# Nanobody design against a Plantibacter PaaI family thioesterase

A lone histidine supplied the only aromatic side chain in the site studied on this PaaI family thioesterase from Plantibacter. It lay on a strand, in a surface that mixed small residues with charged ones and extended onto helix and loops. All structures and binding outcomes here were computed, and none was measured.

Target sequence: MTERTTGPVSEVRSKTLEYRAPERDAKAVFSRSGIEQLRAMAAGEAADPPISSHVGLRVASVEEGDVVMTAEPDESHYNPIGSVHGGFFATVLDSVCGCAVHSTLPAGVGYTTLELKVSFLRPVTAETGTVTAHGWVTKGGRNAAFVEADLRDADGQVLATASSTCLIVRPDSGR

Starting nanobody (VHH): DVQLQASGGGSVQAGGSLRLSCVASQNVSDFYAVGWYRQVPGSQRERVALIVLKLIFYAGSVEGRFTISRDNAKNSIYLQMNNLKPEDSAVYYCRAGDRRSYWGQGTQVTVSS

The two are predicted to dock like this:
Amino acid sequence: MTERTTGPVSEVRSKTLEYRAPERDAKAVFSRSGIEQLRAMAAGEAADPPISSHVGLRVASVEEGDVVMTAEPDESHYNPIGSVHGGFFATVLDSVCGCAVHSTLPAGVGYTTLELKVSFLRPVTAETGTVTAHGWVTKGGRNAAFVEADLRDADGQVLATASSTCLIVRPDSGR
Amino acid sequence: DVQLQASGGGSVQAGGSLRLSCVASQNVSDFYAVGWYRQVPGSQRERVALIVLKLIFYAGSVEGRFTISRDNAKNSIYLQMNNLKPEDSAVYYCRAGDRRSYWGQGTQVTVSS
């Protein structure tokens, strides 16, 4: 195949990303209720997670158990045959599902993803433009939450769907 | 800085209509998200209607009765509210956002039975 960075006829492309260092202290991360934290992110008052810079992820709206985000597919997200890699979809859909769960949780309570299933319905390219992810909690329980999501293009065409299960986690007071 | 001025609130009988307007100090097409929110004293502000790019999201309680739109030529965001109910009474705020959220001052809507 081609060489590591360049081949005889290929052109090198570059993309510059900036991100803020992630918060390391779990107490600080969960000091607010999930909806307050996510609304602060949507308002530009709290830092986005570093992964957001890689896919252009932005929080557009937060309600309890209902989150809307946007993302920006581009050529750097391509698989070898010229469409957006399934990992881009999974990254965006995982984020919106997790945020939808987080928006239902009080201060001091966190979550972690146990399962994400993605169904890829239509290909995406850079020409698709900005995509919109909508995640909503279908069942919230004491120990687990179930959430569904879809990803749509600007015209409302469904590009992918997801379901996810999250474990509800209460950090110990010391750690 | 971005300024938003909301207007069009007032008192109306149940079943009536109102149209809220929000004028922005810069082009509303520069914002990827614009919307209307409402708040009853003692409660959190809730999303009523939101435009993200070309997609529109409504609160379930208003779907079919309220219509959000924007007019880029007039730098304006509108909320047409039909078949108003007493539970729609609240202060309504417009929002425009990209990485920051900008909020209008709010306009009171009061629906009497």

Numbering is sequential along each chain and follows no antibody scheme. In the starting model, the binder's CDR1 residue Y32 rested on the target's strands, and F57 in CDR2 lay against target V68 and H134. Binder R47, K54 and R99 formed salt bridges with target D66, D155 and D48, respectively. Each design was compared with the parent sequence, meaning the best one up to that point.

## 1. L53Q

Binder L53, in CDR2, rested against T130 in a target loop. With glutamine in its place, the target was predicted to be held more tightly, and the change was carried forward. Q53 still touched T130, hydrogen bonded to its backbone and reached target A154. An amide probably suited this spot because it could both pack and pair with exposed backbone.

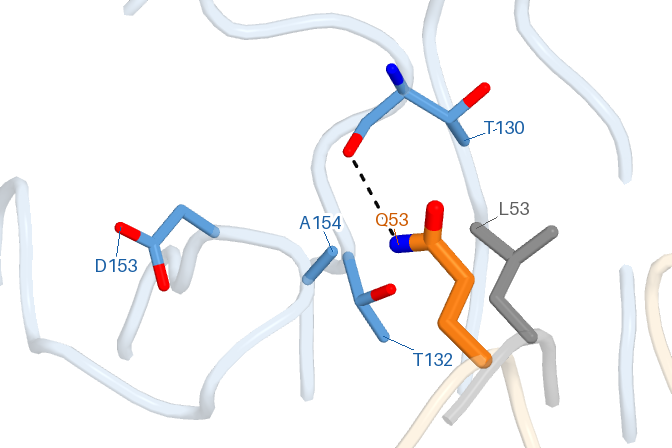
L53Q, with the old side chain in gray, the new one in orange and target T130, T132, D153 and A154 in blue. Each close-up shows one of several predicted models, with close polar atoms joined by dashes; only those that persist from model to model count as bonds in the text.

## 2. L55N

Binder L55, also in CDR2, sat against target T132, R152 and G156. The modelled interaction of the L55N variant lost strength against the parent sequence, so leucine stayed. N55 kept R152 and hydrogen bonded to the backbone of target D153, while binder K54 gained packing against target D155. However, the T132 and G156 contacts disappeared, as did the bond from binder Q53 to the T130 backbone. Leucine's fit was apparently worth more than the new polar contact.

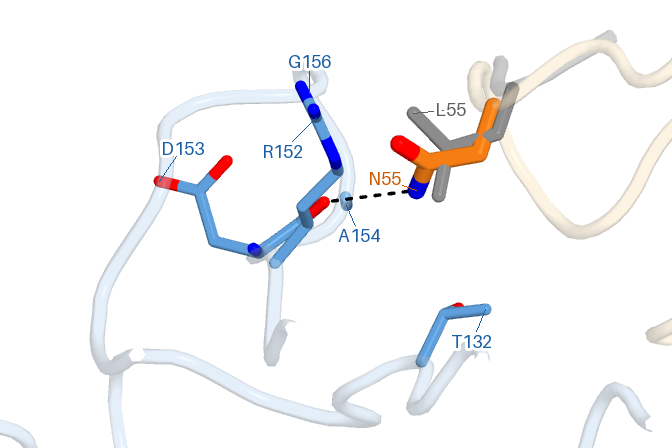
L55N beside target T132, R152, D153 and G156.

## 3. R95S

In CDR3, binder R95 donated a hydrogen bond to the backbone of target A60. Predicted affinity after R95S stood about level with that of the parent sequence, which was retained. Serine made no lasting contact, but hydrogen bonds appeared between binder Y37 and target S61, and between the backbones of binder S101 and target A42. These may have offset the loss.

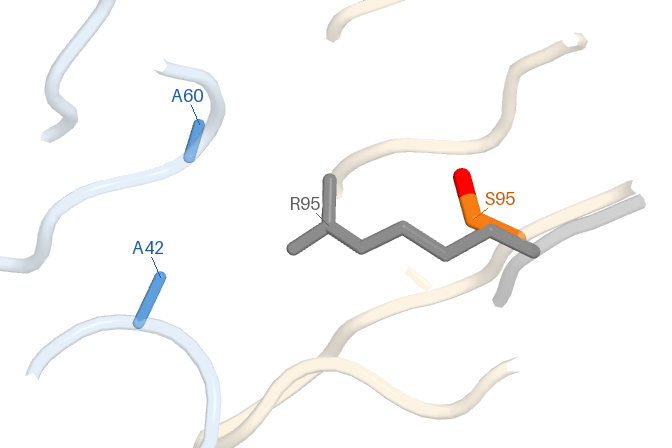
R95S with target A42 and A60.

## 4. Q53R

Binder Q53 touched target T130 and A154 and bonded to the T130 backbone. Changing it to arginine left the computed hold on the target far looser, and glutamine was kept. The variant could not be placed reliably, so no contacts explained the result. A longer, charged side chain may not have fitted where leucine and glutamine had.

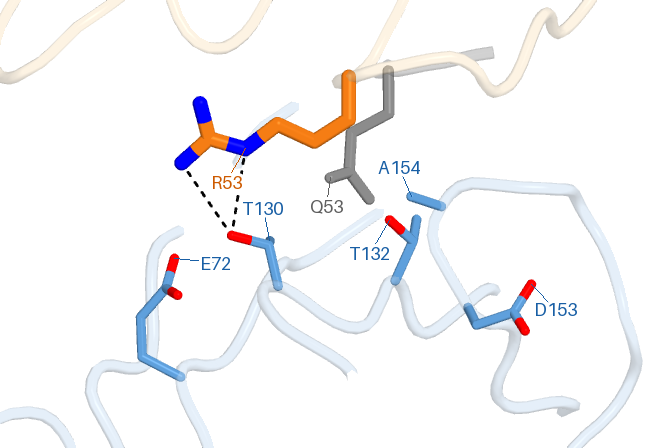
Q53R among target E72, T130, T132 and A154.

## 5. Y32L

The ring of binder Y32 in CDR1 lay across target strand residues R58, A60 and T70. In the prediction, Y32L seemed to help binding, and it joined L53Q in the parent sequence. Leucine kept R58 and T70 while giving up A60. Since it added no contact, the benefit may have come from a smaller nonpolar side chain settling more comfortably against the strands.

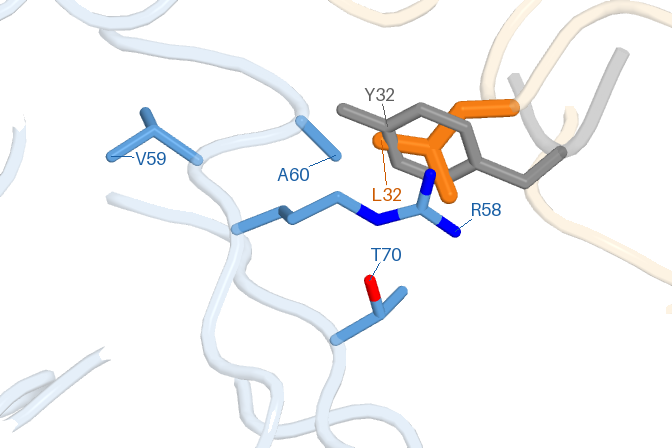
Y32L against target R58, V59, A60 and T70.

## 6. R100K

Binder R100 in CDR3 only grazed target A43 and G44, where a helix gave way to a loop. With lysine there, the target was expected to be held about equally tightly, and the change was not adopted. K100 brushed A43 alone. Exchanging one positive side chain for another probably mattered little at so peripheral a position.

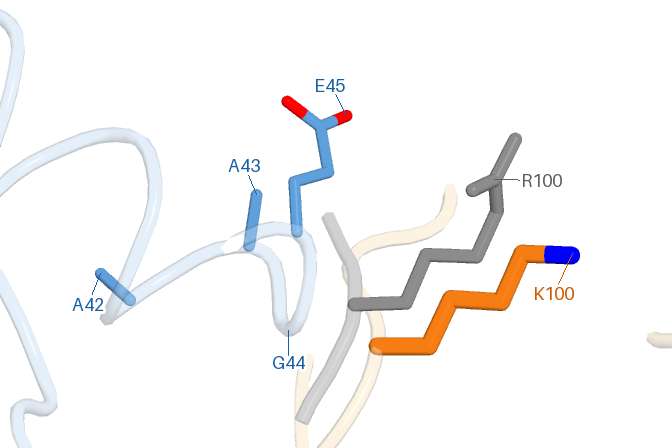
R100K near target A42, A43, G44 and E45.

## 7. R100H

The same binder arginine, in glancing contact with target A43 and G44, was changed to histidine. The modelled interaction roughly kept the strength of the parent sequence, and R100 remained. H100 lightly touched target A42 and A43. Histidine is shorter and mostly neutral, which suggested that neither reach nor positive charge was needed here.

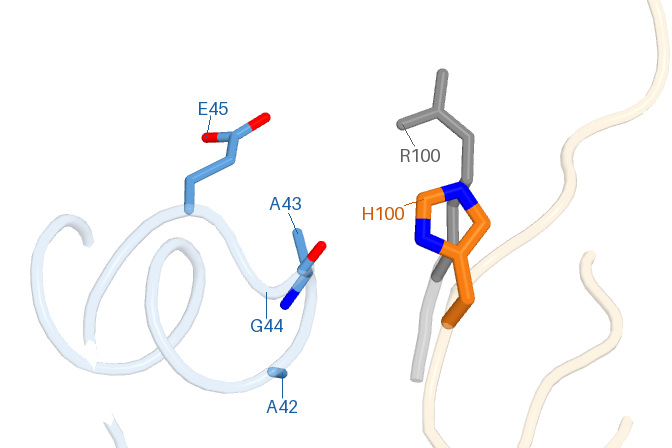
R100H near target A42, A43, G44 and E45.

## 8. R99K

Binder R99 in CDR3 had begun in a salt bridge with target D48, but in the current parent sequence it only skimmed target G44 and R58. Computed affinity after R99K stood at about the same level, so arginine stayed. K99 lay against R58, bringing two positive charges close together. Repulsion may have cancelled any benefit from the packing.

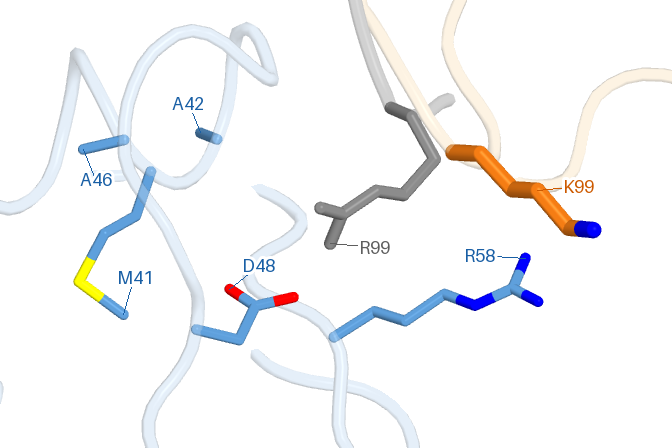
R99K with target A42, D48 and R58.

## 9. R99V

Valine offered a short, uncharged replacement for binder R99 and its faint contacts with target G44 and R58. R99V left the predicted hold much as it was and was not carried forward. V99 made only marginal contact with target A42, A43, G44 and R58. In this background, the charge at position 99 appeared dispensable.

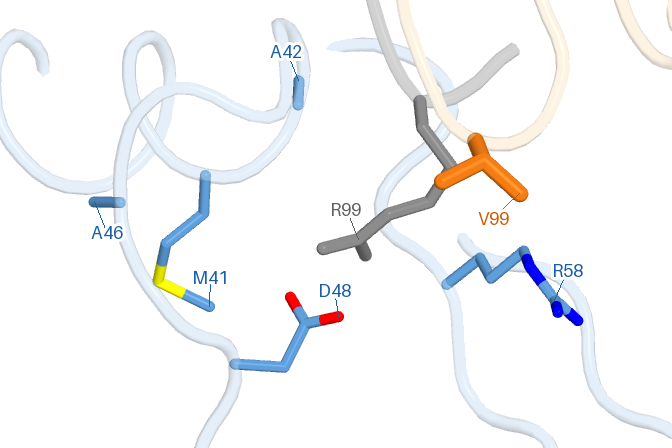
R99V with target A42, D48 and R58.

## 10. L50R

Binder L50 in CDR2 nestled against S61 and V68 on the target's strands. L50R seemed to hurt predicted binding severely, and the parent sequence stood. No dependable bound arrangement emerged to show why. Plausibly, arginine was too long for the space, or its charge was costly to bury beside a valine, even with acidic target E63 and D66 nearby.

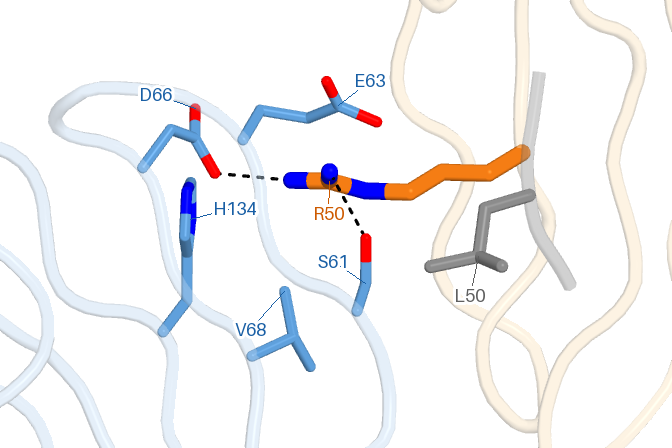
L50R among target S61, E63, D66, V68 and H134.

## 11. D98N

Binder D98 in CDR3 formed a salt bridge with target R58. With the similarly shaped but neutral asparagine, the target was predicted to be held about as tightly, and D98 was retained. N98 had no persistent target contact. The bridge may have contributed little, as is common for ion pairs that compete with surrounding water.

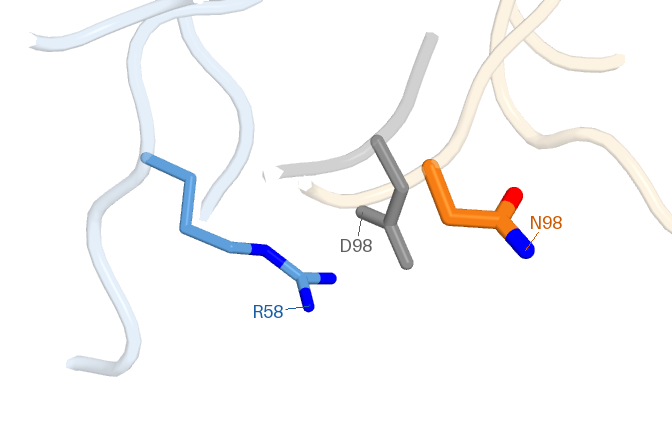
D98N beside target R58.

## 12. L32F

Binder L32, resting on target R58 and T70, was changed to phenylalanine. The variant's computed interaction lost strength against the parent sequence, so leucine remained. F32 touched R58, A60 and T70, just as tyrosine had. Both aromatic residues had now fared worse than leucine, pointing to the ring's bulk or shape, more than tyrosine's hydroxyl, as the likely drawback.

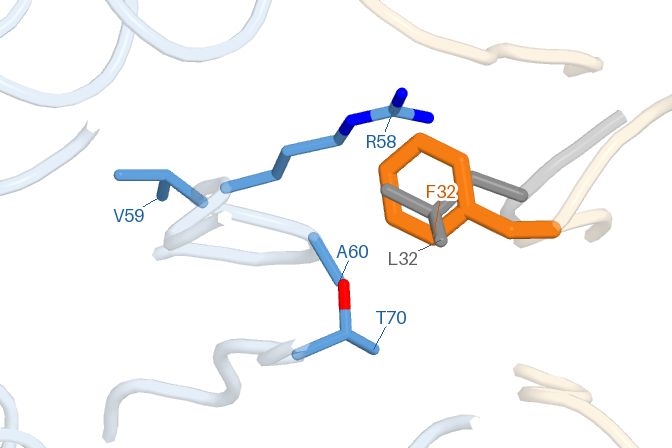
L32F against target R58, V59, A60 and T70.

## 13. L55F

Phenylalanine was also tried at binder L55, which contacted target T132, R152 and G156. Predicted affinity after L55F stood far below that of the parent sequence, and the change was dropped. The binder's placement was too uncertain for contacts to be read. Together with L55N, this suggested a spot that favored a nonpolar side chain but had little room for a ring.

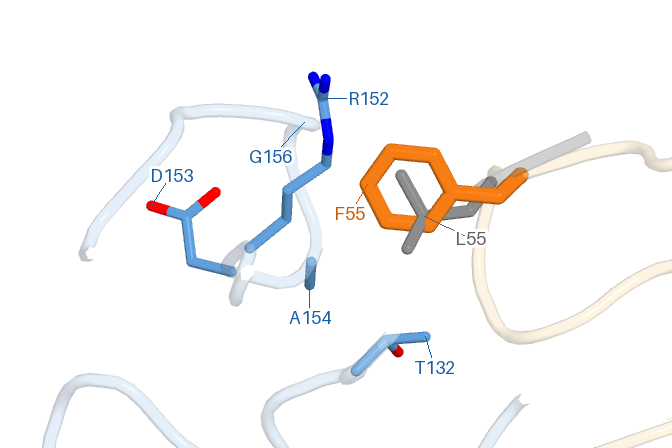
L55F beside target T132, R152, D153 and G156.

## 14. S101V

Binder S101 in CDR3 lightly brushed the target's helical A42 and A43. S101V left the modelled hold looser, and serine was kept. Valine found no stable contact, although binder F57 gained packing with target T132, and binder R99 with target R58. The contacts did not explain the decline; a branched, nonpolar residue may have disturbed the shape of CDR3.

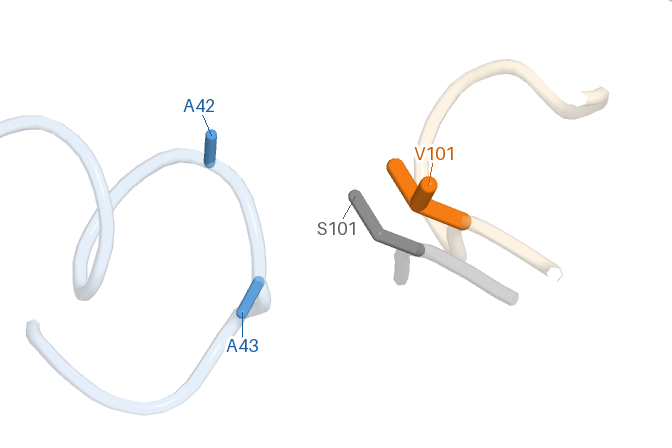
S101V near target A42 and A43.

## 15. G97H

Binder G97 in CDR3 had no consistent contact with the target. G97H seemed to help binding in the model, and it entered the parent sequence. Histidine leaned on target A42 and hydrogen bonded to the backbones of A42 and V59. Its ring, able to donate and accept hydrogen bonds, probably filled unused space between the helix and the strand.

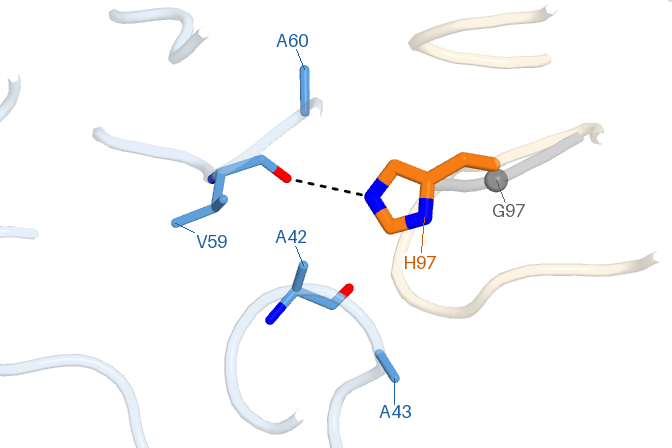
G97H with target A42, A43, V59 and A60.

## 16. L32I

Binder L32, still against target R58 and T70, was changed to its isomer isoleucine. The target was expected to be held about equally tightly, and leucine stayed. I32 lost R58 and only grazed T70. That so little contact sufficed suggested that the earlier gain here had come mainly from removing the aromatic ring.

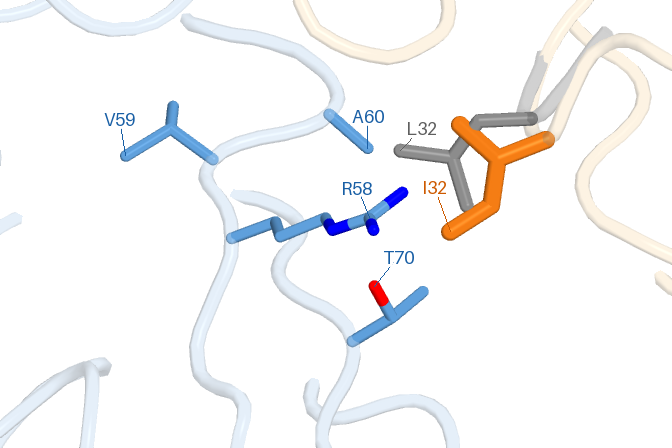
L32I against target R58, V59, A60 and T70.

## The resulting nanobody

The best sequence was design 15, which carried L53Q, Y32L and G97H. It was predicted to bind far better than the starting nanobody, and its interface was modelled with confidence.

Final sequence: DVQLQASGGGSVQAGGSLRLSCVASQNVSDFLAVGWYRQVPGSQRERVALIVQKLIFYAGSVEGRFTISRDNAKNSIYLQMNNLKPEDSAVYYCRAHDRRSYWGQGTQVTVSS

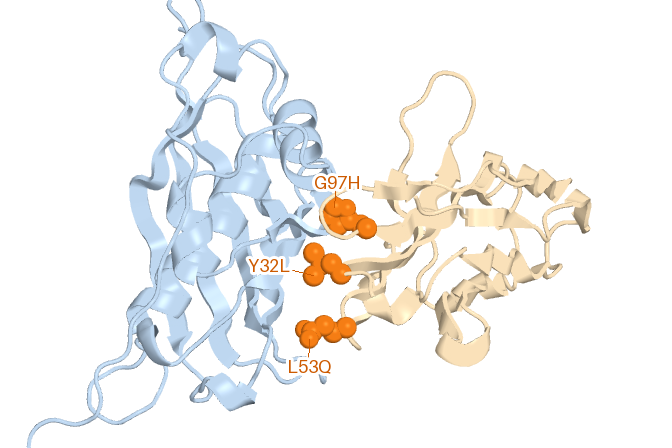
The whole final complex, with the target in pale blue, the binder in pale orange and the side chains from Y32L, L53Q and G97H as orange spheres.

## What the predictions favored

The predictions favored medium-sized aliphatic side chains against the target's strands: binder L50 on S61, L55 on T132, R152 and G156, and leucine or isoleucine at binder position 32 near T70. Where target backbone was accessible, they favored polar side chains able to bond to it. Binder Q53 engaged the T130 backbone and, in the final model, also bonded to target T132, while binder H97 linked target A42 and V59.

Binder F57 stayed against target V68 and H134, K54 paired with target D155, and framework R47 engaged target S61, E63 and D66. None of these was varied, so their importance was inferred from contacts alone. Binder positions 95, 98, 99 and 100 tolerated the single changes tried, including loss of charge, even though R99 again bridged to target D48 in the final model.

The changes to avoid, according to the predictions, were above all arginine at binder position 50 or 53 and phenylalanine at 55, followed by asparagine at 55, an aromatic ring at 32 and valine at 101.